User: The target is ribosomal protein uL29 from Enterobacterales: MNNIVKLLNQKKNDTISVTLLQSELVKVLREHFNLRIQAKSGQLKQLHLLKKVRRNIASIKHYLSNNKKV
The starting binder is a nanobody: QVQLVESGGGVVQPGRSLRLSCAASGFTDDYILMGWYRQAPGKQRELVASISLILDSINYADSVKGRFTISRDNSKNTMYLQMNSLKPEDTAVYYCAKIVRYGGGLDRYWGQGTQVTVSS

Here is the predicted structure of the unmutated complex.
């Protein structure tokens, strides 16, 4: 099996559990709030974390919207 | 090239322990979750344990709580599953997986799996 076929076999077009992602979204939203508080007080040393958390929230929400057939 | 490789499976007696490893390569950064799944013969693949990359939040299936421990070593891009007090019902192919962000979507990548057999 060549490398391209092996890579495709490892990446499956499957459905990620809605329950798993909903639980994760709640946790990430809570962390986003905590990071925003740290940033406002000048205590956040790793400002890039805010961007990463916002990106994760957006991607999770997008996936949930598409998989709920809104 | 993105790759997940599991190792550490084997045949053990009930009550023994195994430690699974999942080496990751080719992934950039933007992970949402990573974790371990298992699939017993004739059953659907089920989540065993997961860890959030940003939050360090850990979740376990009820059937493995108190017996299994998930951990990671970011310097080696490796995730571990310590499986203690193994039971015959833990017999399965164990897969590591990562849920990653790409553009505006999510994908889940799987390893090839490692067999764990718990029998007398």
Where do they meet?

Reply: The nanobody covers target helices around Leu20–Glu31 and Lys52–Tyr63, plus the Asp14–Ile16 loop. Structures and binding changes alike come from computational predictions of each variant's interface, not from measurement. Numbering is sequential along each chain, and each variant is built on and compared with the reference, the best binder so far.

User: Binder Arg108 forms a salt bridge with target Asp14, hydrogen-bonds to Thr15's backbone and touches Ile16. Does p.Arg108Tyr leave affinity intact?

Reply: No, predicted affinity drops. No reliable pose emerges, plausibly because tyrosine cannot supply the salt bridge.

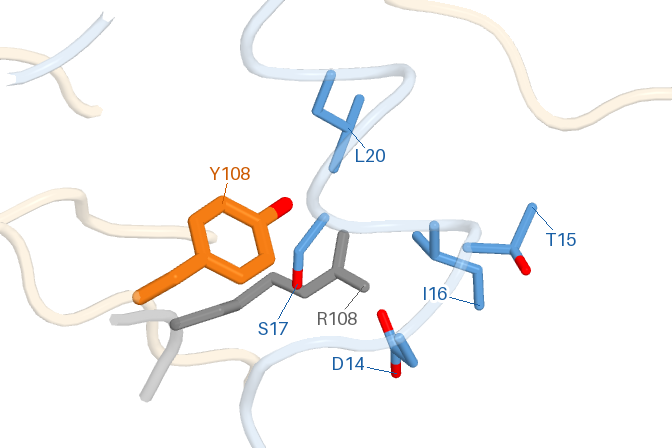
Substitution p.Arg108Tyr, old side chain gray and new orange, with target Asp14, Thr15 and Ile16 in blue. Each close-up shows one of several predicted models, with close polar atoms joined by dashes; the text goes by what most predictions agree on, which may be fewer bonds.

User: Binder Leu33 rests against target Leu20 and Glu24. Is p.Leu33Lys beneficial?

Reply: No, it is predicted to be detrimental. The binder's placement becomes uncertain; a charge probably suits target Leu20 poorly.

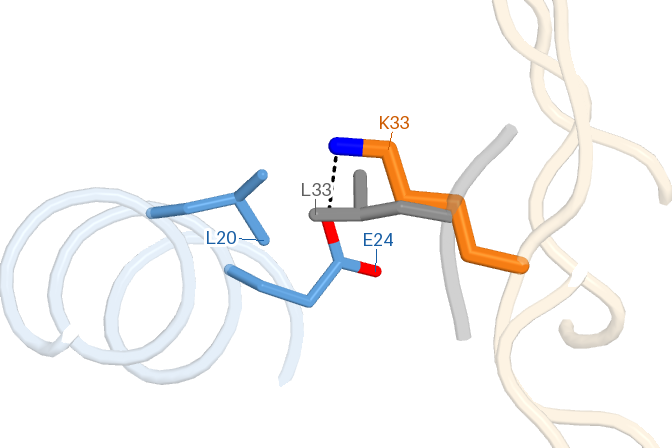
Substitution p.Leu33Lys with target Leu20 and Glu24.

User: Binder Ile54 contacts target Lys52 and Val53, while binder Leu106 contacts target Leu21, Ser59, Ile60 and Tyr63. Characterise p.Ile54Ser with p.Leu106Val.

Reply: Impaired binding is predicted, with no dependable pose. Both remove hydrophobic bulk, so either could be responsible.

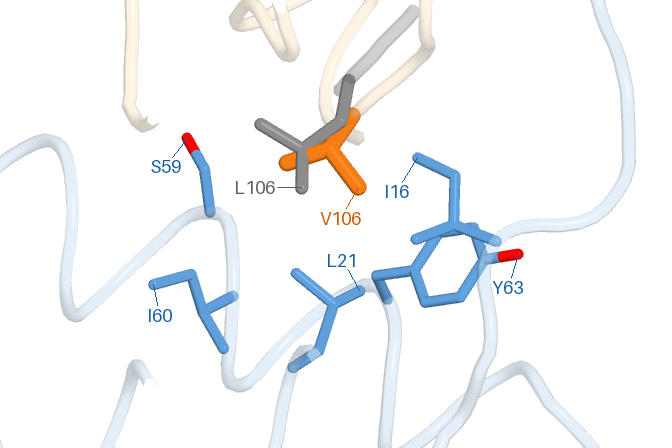
Substitution p.Leu106Val with target Leu21, Ser59, Ile60 and Tyr63.

User: Binder Asp107 forms a salt bridge with target Lys11. Which way does p.Asp107Glu shift affinity?

Reply: Neither way; predicted affinity is about unchanged. Glutamate only grazes target Ile16, and binder Asn59 loses its hydrogen bond to target Lys27, suggesting that both bridge and bond are dispensable.

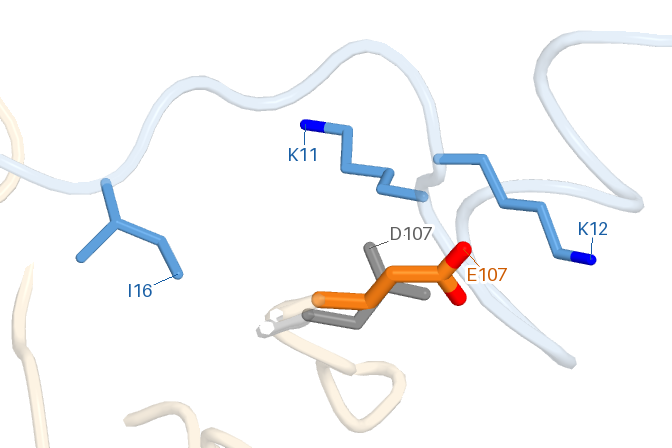
Substitution p.Asp107Glu with target Lys11 and Ile16.

User: Binder Leu53 has no steady contact, and Gly104's backbone hydrogen-bonds to target His62. Do p.Leu53Gly and p.Gly104Pro together leave affinity intact?

Reply: Predicted affinity actually increases, making this the reference. Pro104 lies against target His62, and binder Ile54 gains target Asn56. Proline may stiffen the CDR3 loop, but neither substitution can be credited alone.

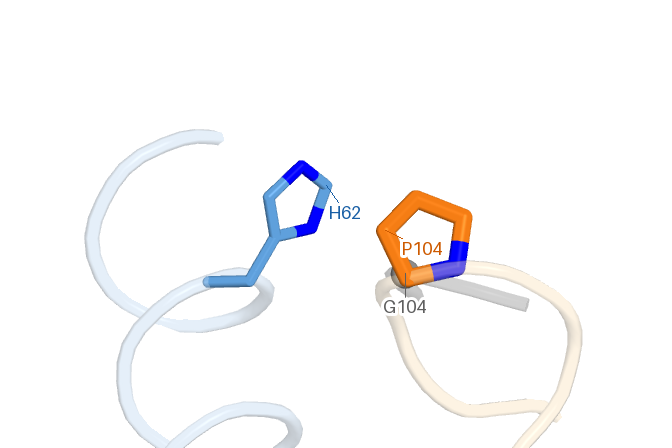
Substitution p.Gly104Pro with target His62.

User: Binder Arg108 still holds target Asp14, Thr15 and Ile16. Can p.Arg108Glu be regarded as beneficial?

Reply: No, it is modelled as detrimental. The binder shifts, and glutamate hydrogen-bonds to target Ser17 and Tyr63 but sits near Asp14, where like charges probably repel.

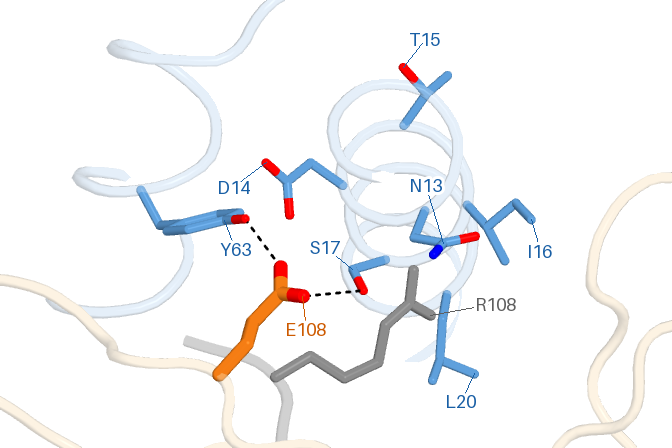
Substitution p.Arg108Glu with target Asp14, Ser17 and Tyr63.

User: Binder Tyr109 leans on target Lys11 and hydrogen-bonds to it. Characterise the outcome of p.Tyr109Asp.

Reply: Severely impaired binding is predicted, without a settled pose. The aromatic ring may provide packing that aspartate cannot.

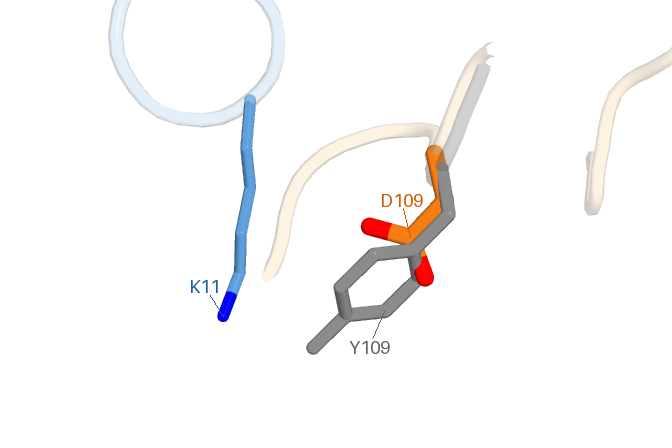
Substitution p.Tyr109Asp, overlaid on the reference pose, with target Lys11.

User: At that same contact with target Lys11, which way does p.Tyr109Glu shift affinity?

Reply: Sharply downward in the prediction, again with uncertain placement. A longer acid is no remedy, suggesting that possible charge pairing cannot replace the ring.

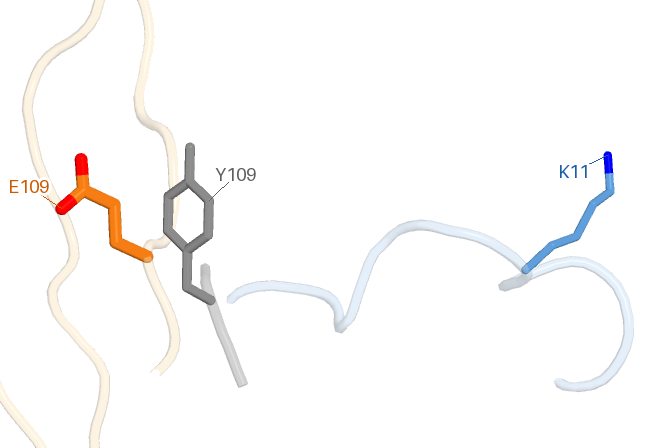
Substitution p.Tyr109Glu with target Lys11.

User: Binder Asn59 now only brushes target Lys27. Does p.Asn59Ala leave affinity intact?

Reply: Yes, predicted affinity is essentially intact. Alanine makes no lasting contact, so the position seems peripheral. The reference stays.

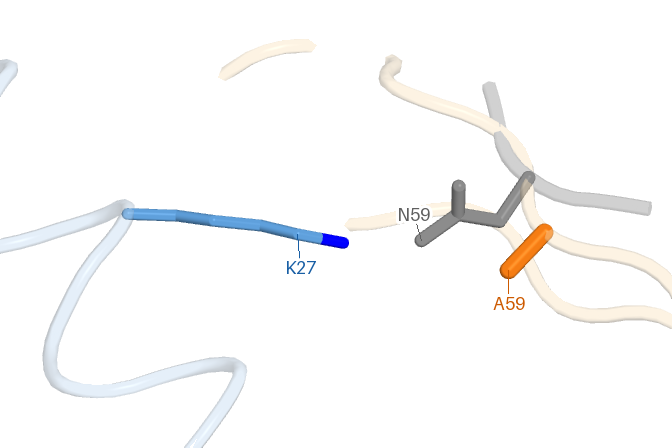
Substitution p.Asn59Ala with target Lys27.

User: Binder Gly105 skims target Ser59 and His62. Is p.Gly105Thr beneficial?

Reply: No, it is predicted to be inconsequential and is not kept. Threonine fits against target His62, but an added contact need not bring a gain.

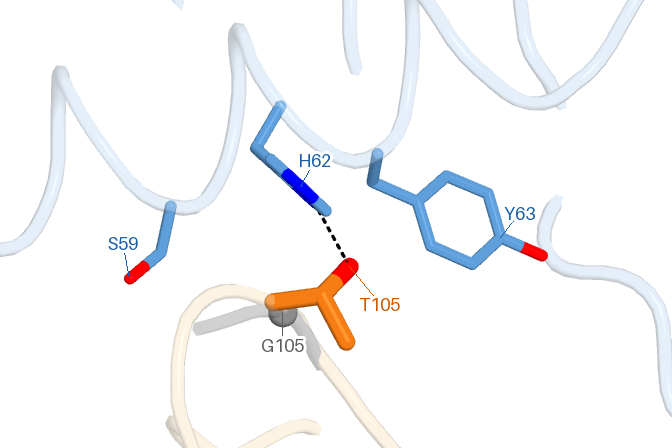
Substitution p.Gly105Thr with target Ser59 and His62.

User: Binder Ile32 sits against target Asn56 and Ile60. Characterise p.Ile32Lys.

Reply: Impaired binding is expected. Lysine finds no stable partner, the pose shifts, and binder Tyr31 takes over those contacts. This patch apparently prefers a nonpolar neighbor.

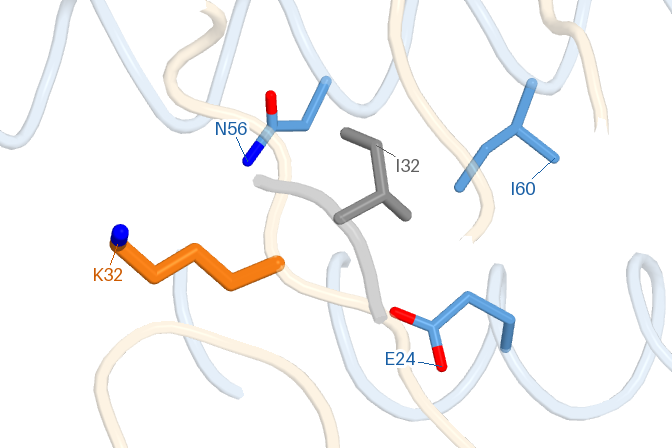
Substitution p.Ile32Lys with target Asn56 and Ile60.

User: Binder Ile54 touches target Lys52, Val53 and Asn56. Predict how p.Ile54Glu shifts affinity.

Reply: Downward; modelled affinity drops. Glutamate retains only target Lys52, and the opposite charges apparently fail to repay the lost packing.

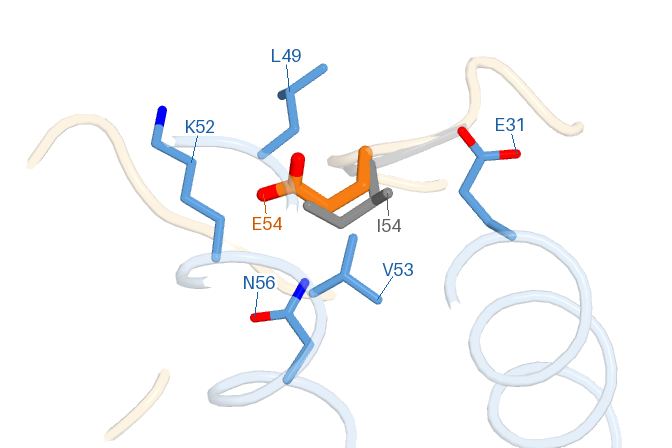
Substitution p.Ile54Glu with target Lys52, Val53 and Asn56.

User: Binder Leu55 meets target Lys27, Val28 and Glu31. Does p.Leu55Pro leave affinity intact?

Reply: Predicted affinity actually rises, and this becomes the reference. Proline keeps target Lys27 and Glu31, while binder Ile54 trades target Asn56 for Glu31. Binder Asp30 reaches target Lys52, and binder Leu4's backbone hydrogen-bonds to target Gln10. Proline may hold CDR2 in a favorable shape.

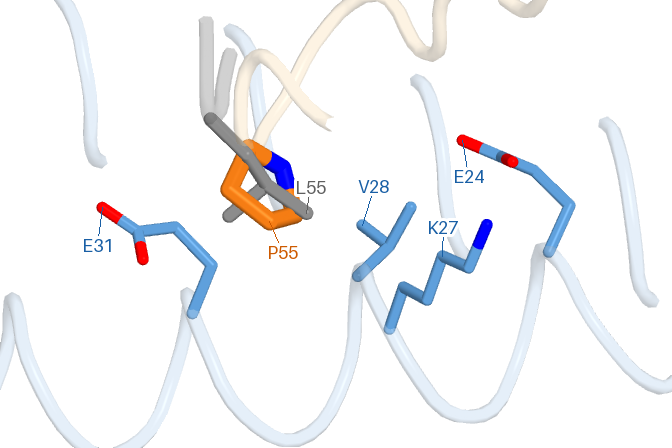
Substitution p.Leu55Pro with target Lys27, Val28 and Glu31.

User: Binder Tyr102 lacks a steady contact, and Tyr109 now just grazes target Gln10 and Lys11. Is p.Tyr102His with p.Tyr109Asp beneficial?

Reply: No, the pair is predicted to be strongly detrimental, leaving no trustworthy pose. Asp109 is the likely culprit given its effect alone, though such light contacts do not explain the size of the loss.

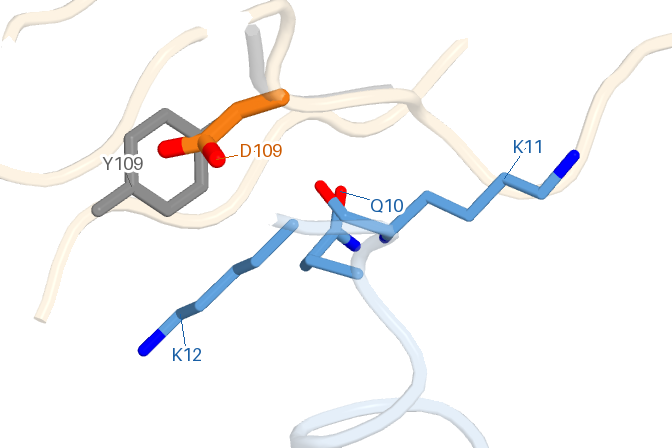
Substitution p.Tyr109Asp, overlaid on the reference pose, with target Gln10 and Lys11.

User: Binder Leu33 still contacts target Leu20 and Glu24. Characterise p.Leu33Tyr.

Reply: Greatly impaired binding is predicted, with the docking unresolved. Taken with the lysine variant, this suggests a snug site for a medium-sized nonpolar side chain.

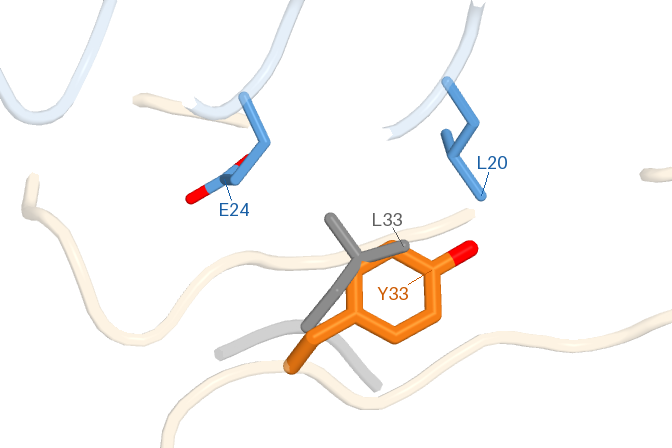
Substitution p.Leu33Tyr, overlaid on the reference pose, with target Leu20 and Glu24.

User: Binder Asp107 brushes target Asn13 and Ile16, while binder Arg108 grips target Asp14–Ile16. Which way does p.Asp107Pro with p.Arg108Leu shift affinity?

Reply: Steeply downward in the prediction, with no clear pose. Leucine cannot form arginine's polar bonds and proline may distort the loop, but their effects are not separable.

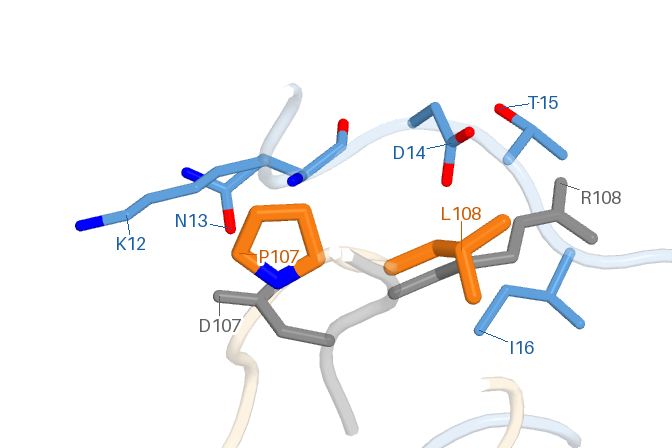
Substitutions p.Asp107Pro and p.Arg108Leu, overlaid on the reference pose, with target Lys12–Ile16.

User: Binder Ile99 presses against target Ile16. Does p.Ile99Ser leave affinity intact?

Reply: No, predicted affinity falls sharply. Serine scarcely reaches target Leu21, binder Leu33 loses target Leu20, and binder Asp30 loses target Lys52 and Arg55. Isoleucine's hydrophobic bulk probably helps seat the wider interface.

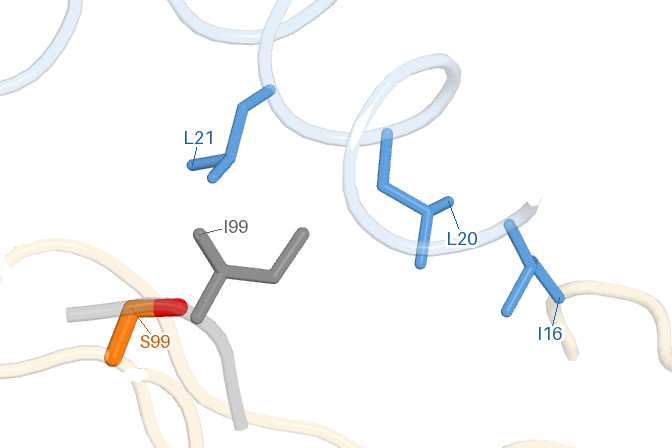
Substitution p.Ile99Ser with target Ile16, Leu20 and Leu21.

User: Given binder Arg108's hold on target Asp14, Thr15 and Ile16, is p.Arg108Lys beneficial?

Reply: No, it is computed to be detrimental. Lysine keeps only target Ile16, and binder Trp110 loses its hydrogen bond to target Asp14. Charge alone seems insufficient without arginine's branched group of hydrogen-bond donors.

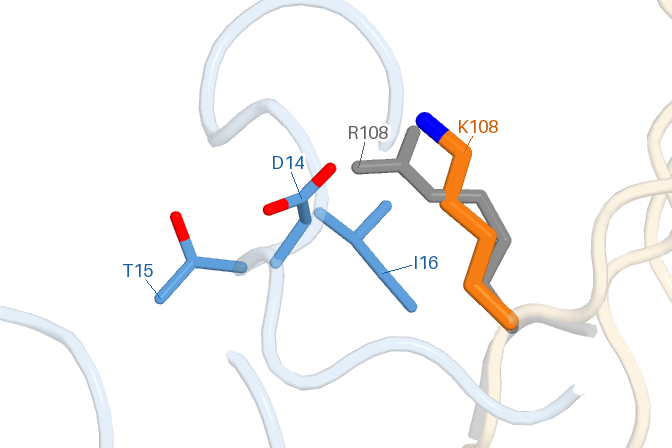
Substitution p.Arg108Lys with target Asp14, Thr15 and Ile16.

User: Binder Asp107 lightly touches target Asn13 and Ile16. Characterise p.Asp107Arg.

Reply: Improved binding is predicted, making this the reference. Arginine only skims target Gln10 and Ile16, while binder Leu4 loses its bond to target Gln10 and binder Asp30 its salt bridge to target Arg55. These contacts do not explain the gain.

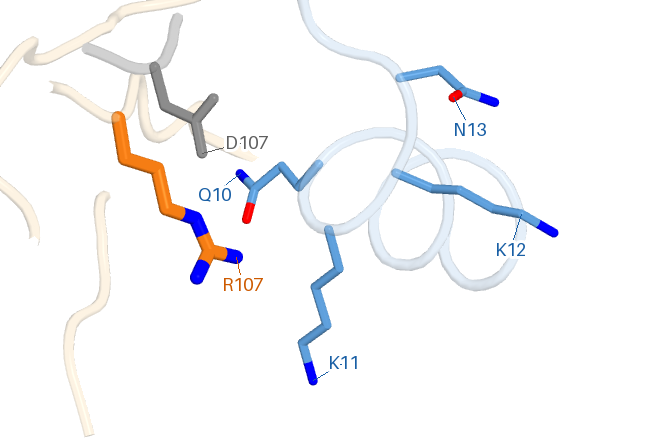
Substitution p.Asp107Arg with target Gln10–Asn13.

User: Which design is best overall?

Reply: The one carrying p.Leu53Gly, p.Leu55Pro, p.Gly104Pro and p.Asp107Arg, predicted to bind far better than the start: QVQLVESGGGVVQPGRSLRLSCAASGFTDDYILMGWYRQAPGKQRELVASISGIPDSINYADSVKGRFTISRDNSKNTMYLQMNSLKPEDTAVYYCAKIVRYGPGLRRYWGQGTQVTVSS

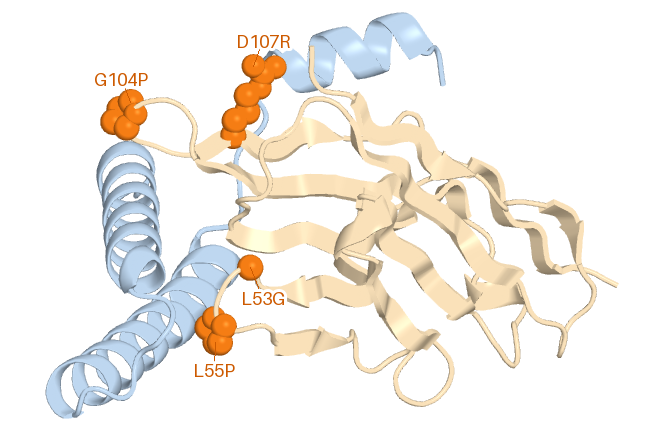
The final complex, target pale blue and binder pale orange, with substituted side chains as orange spheres.

User: What does this target want from a binder?

Reply: The predictions favor arginine at binder position 108, holding the target's Asp14 loop alongside binder Trp110. They also favor aliphatic binder side chains on the target's nonpolar patches: Ile99 on Ile16, Leu33 on Leu20, Ile32 on Ile60, Ile54 on Val53, and probably Leu106, never changed alone, on Leu21 and Tyr63.

Elsewhere in the binder they favor Pro55, Arg107, Tyr109, and Gly53 together with Pro104, while positions 59 and 105 tolerate the substitutions tried. They argue against acids at 109, replacing Arg108 even with lysine, tyrosine at 33, and charged or small polar residues at the hydrophobic contacts.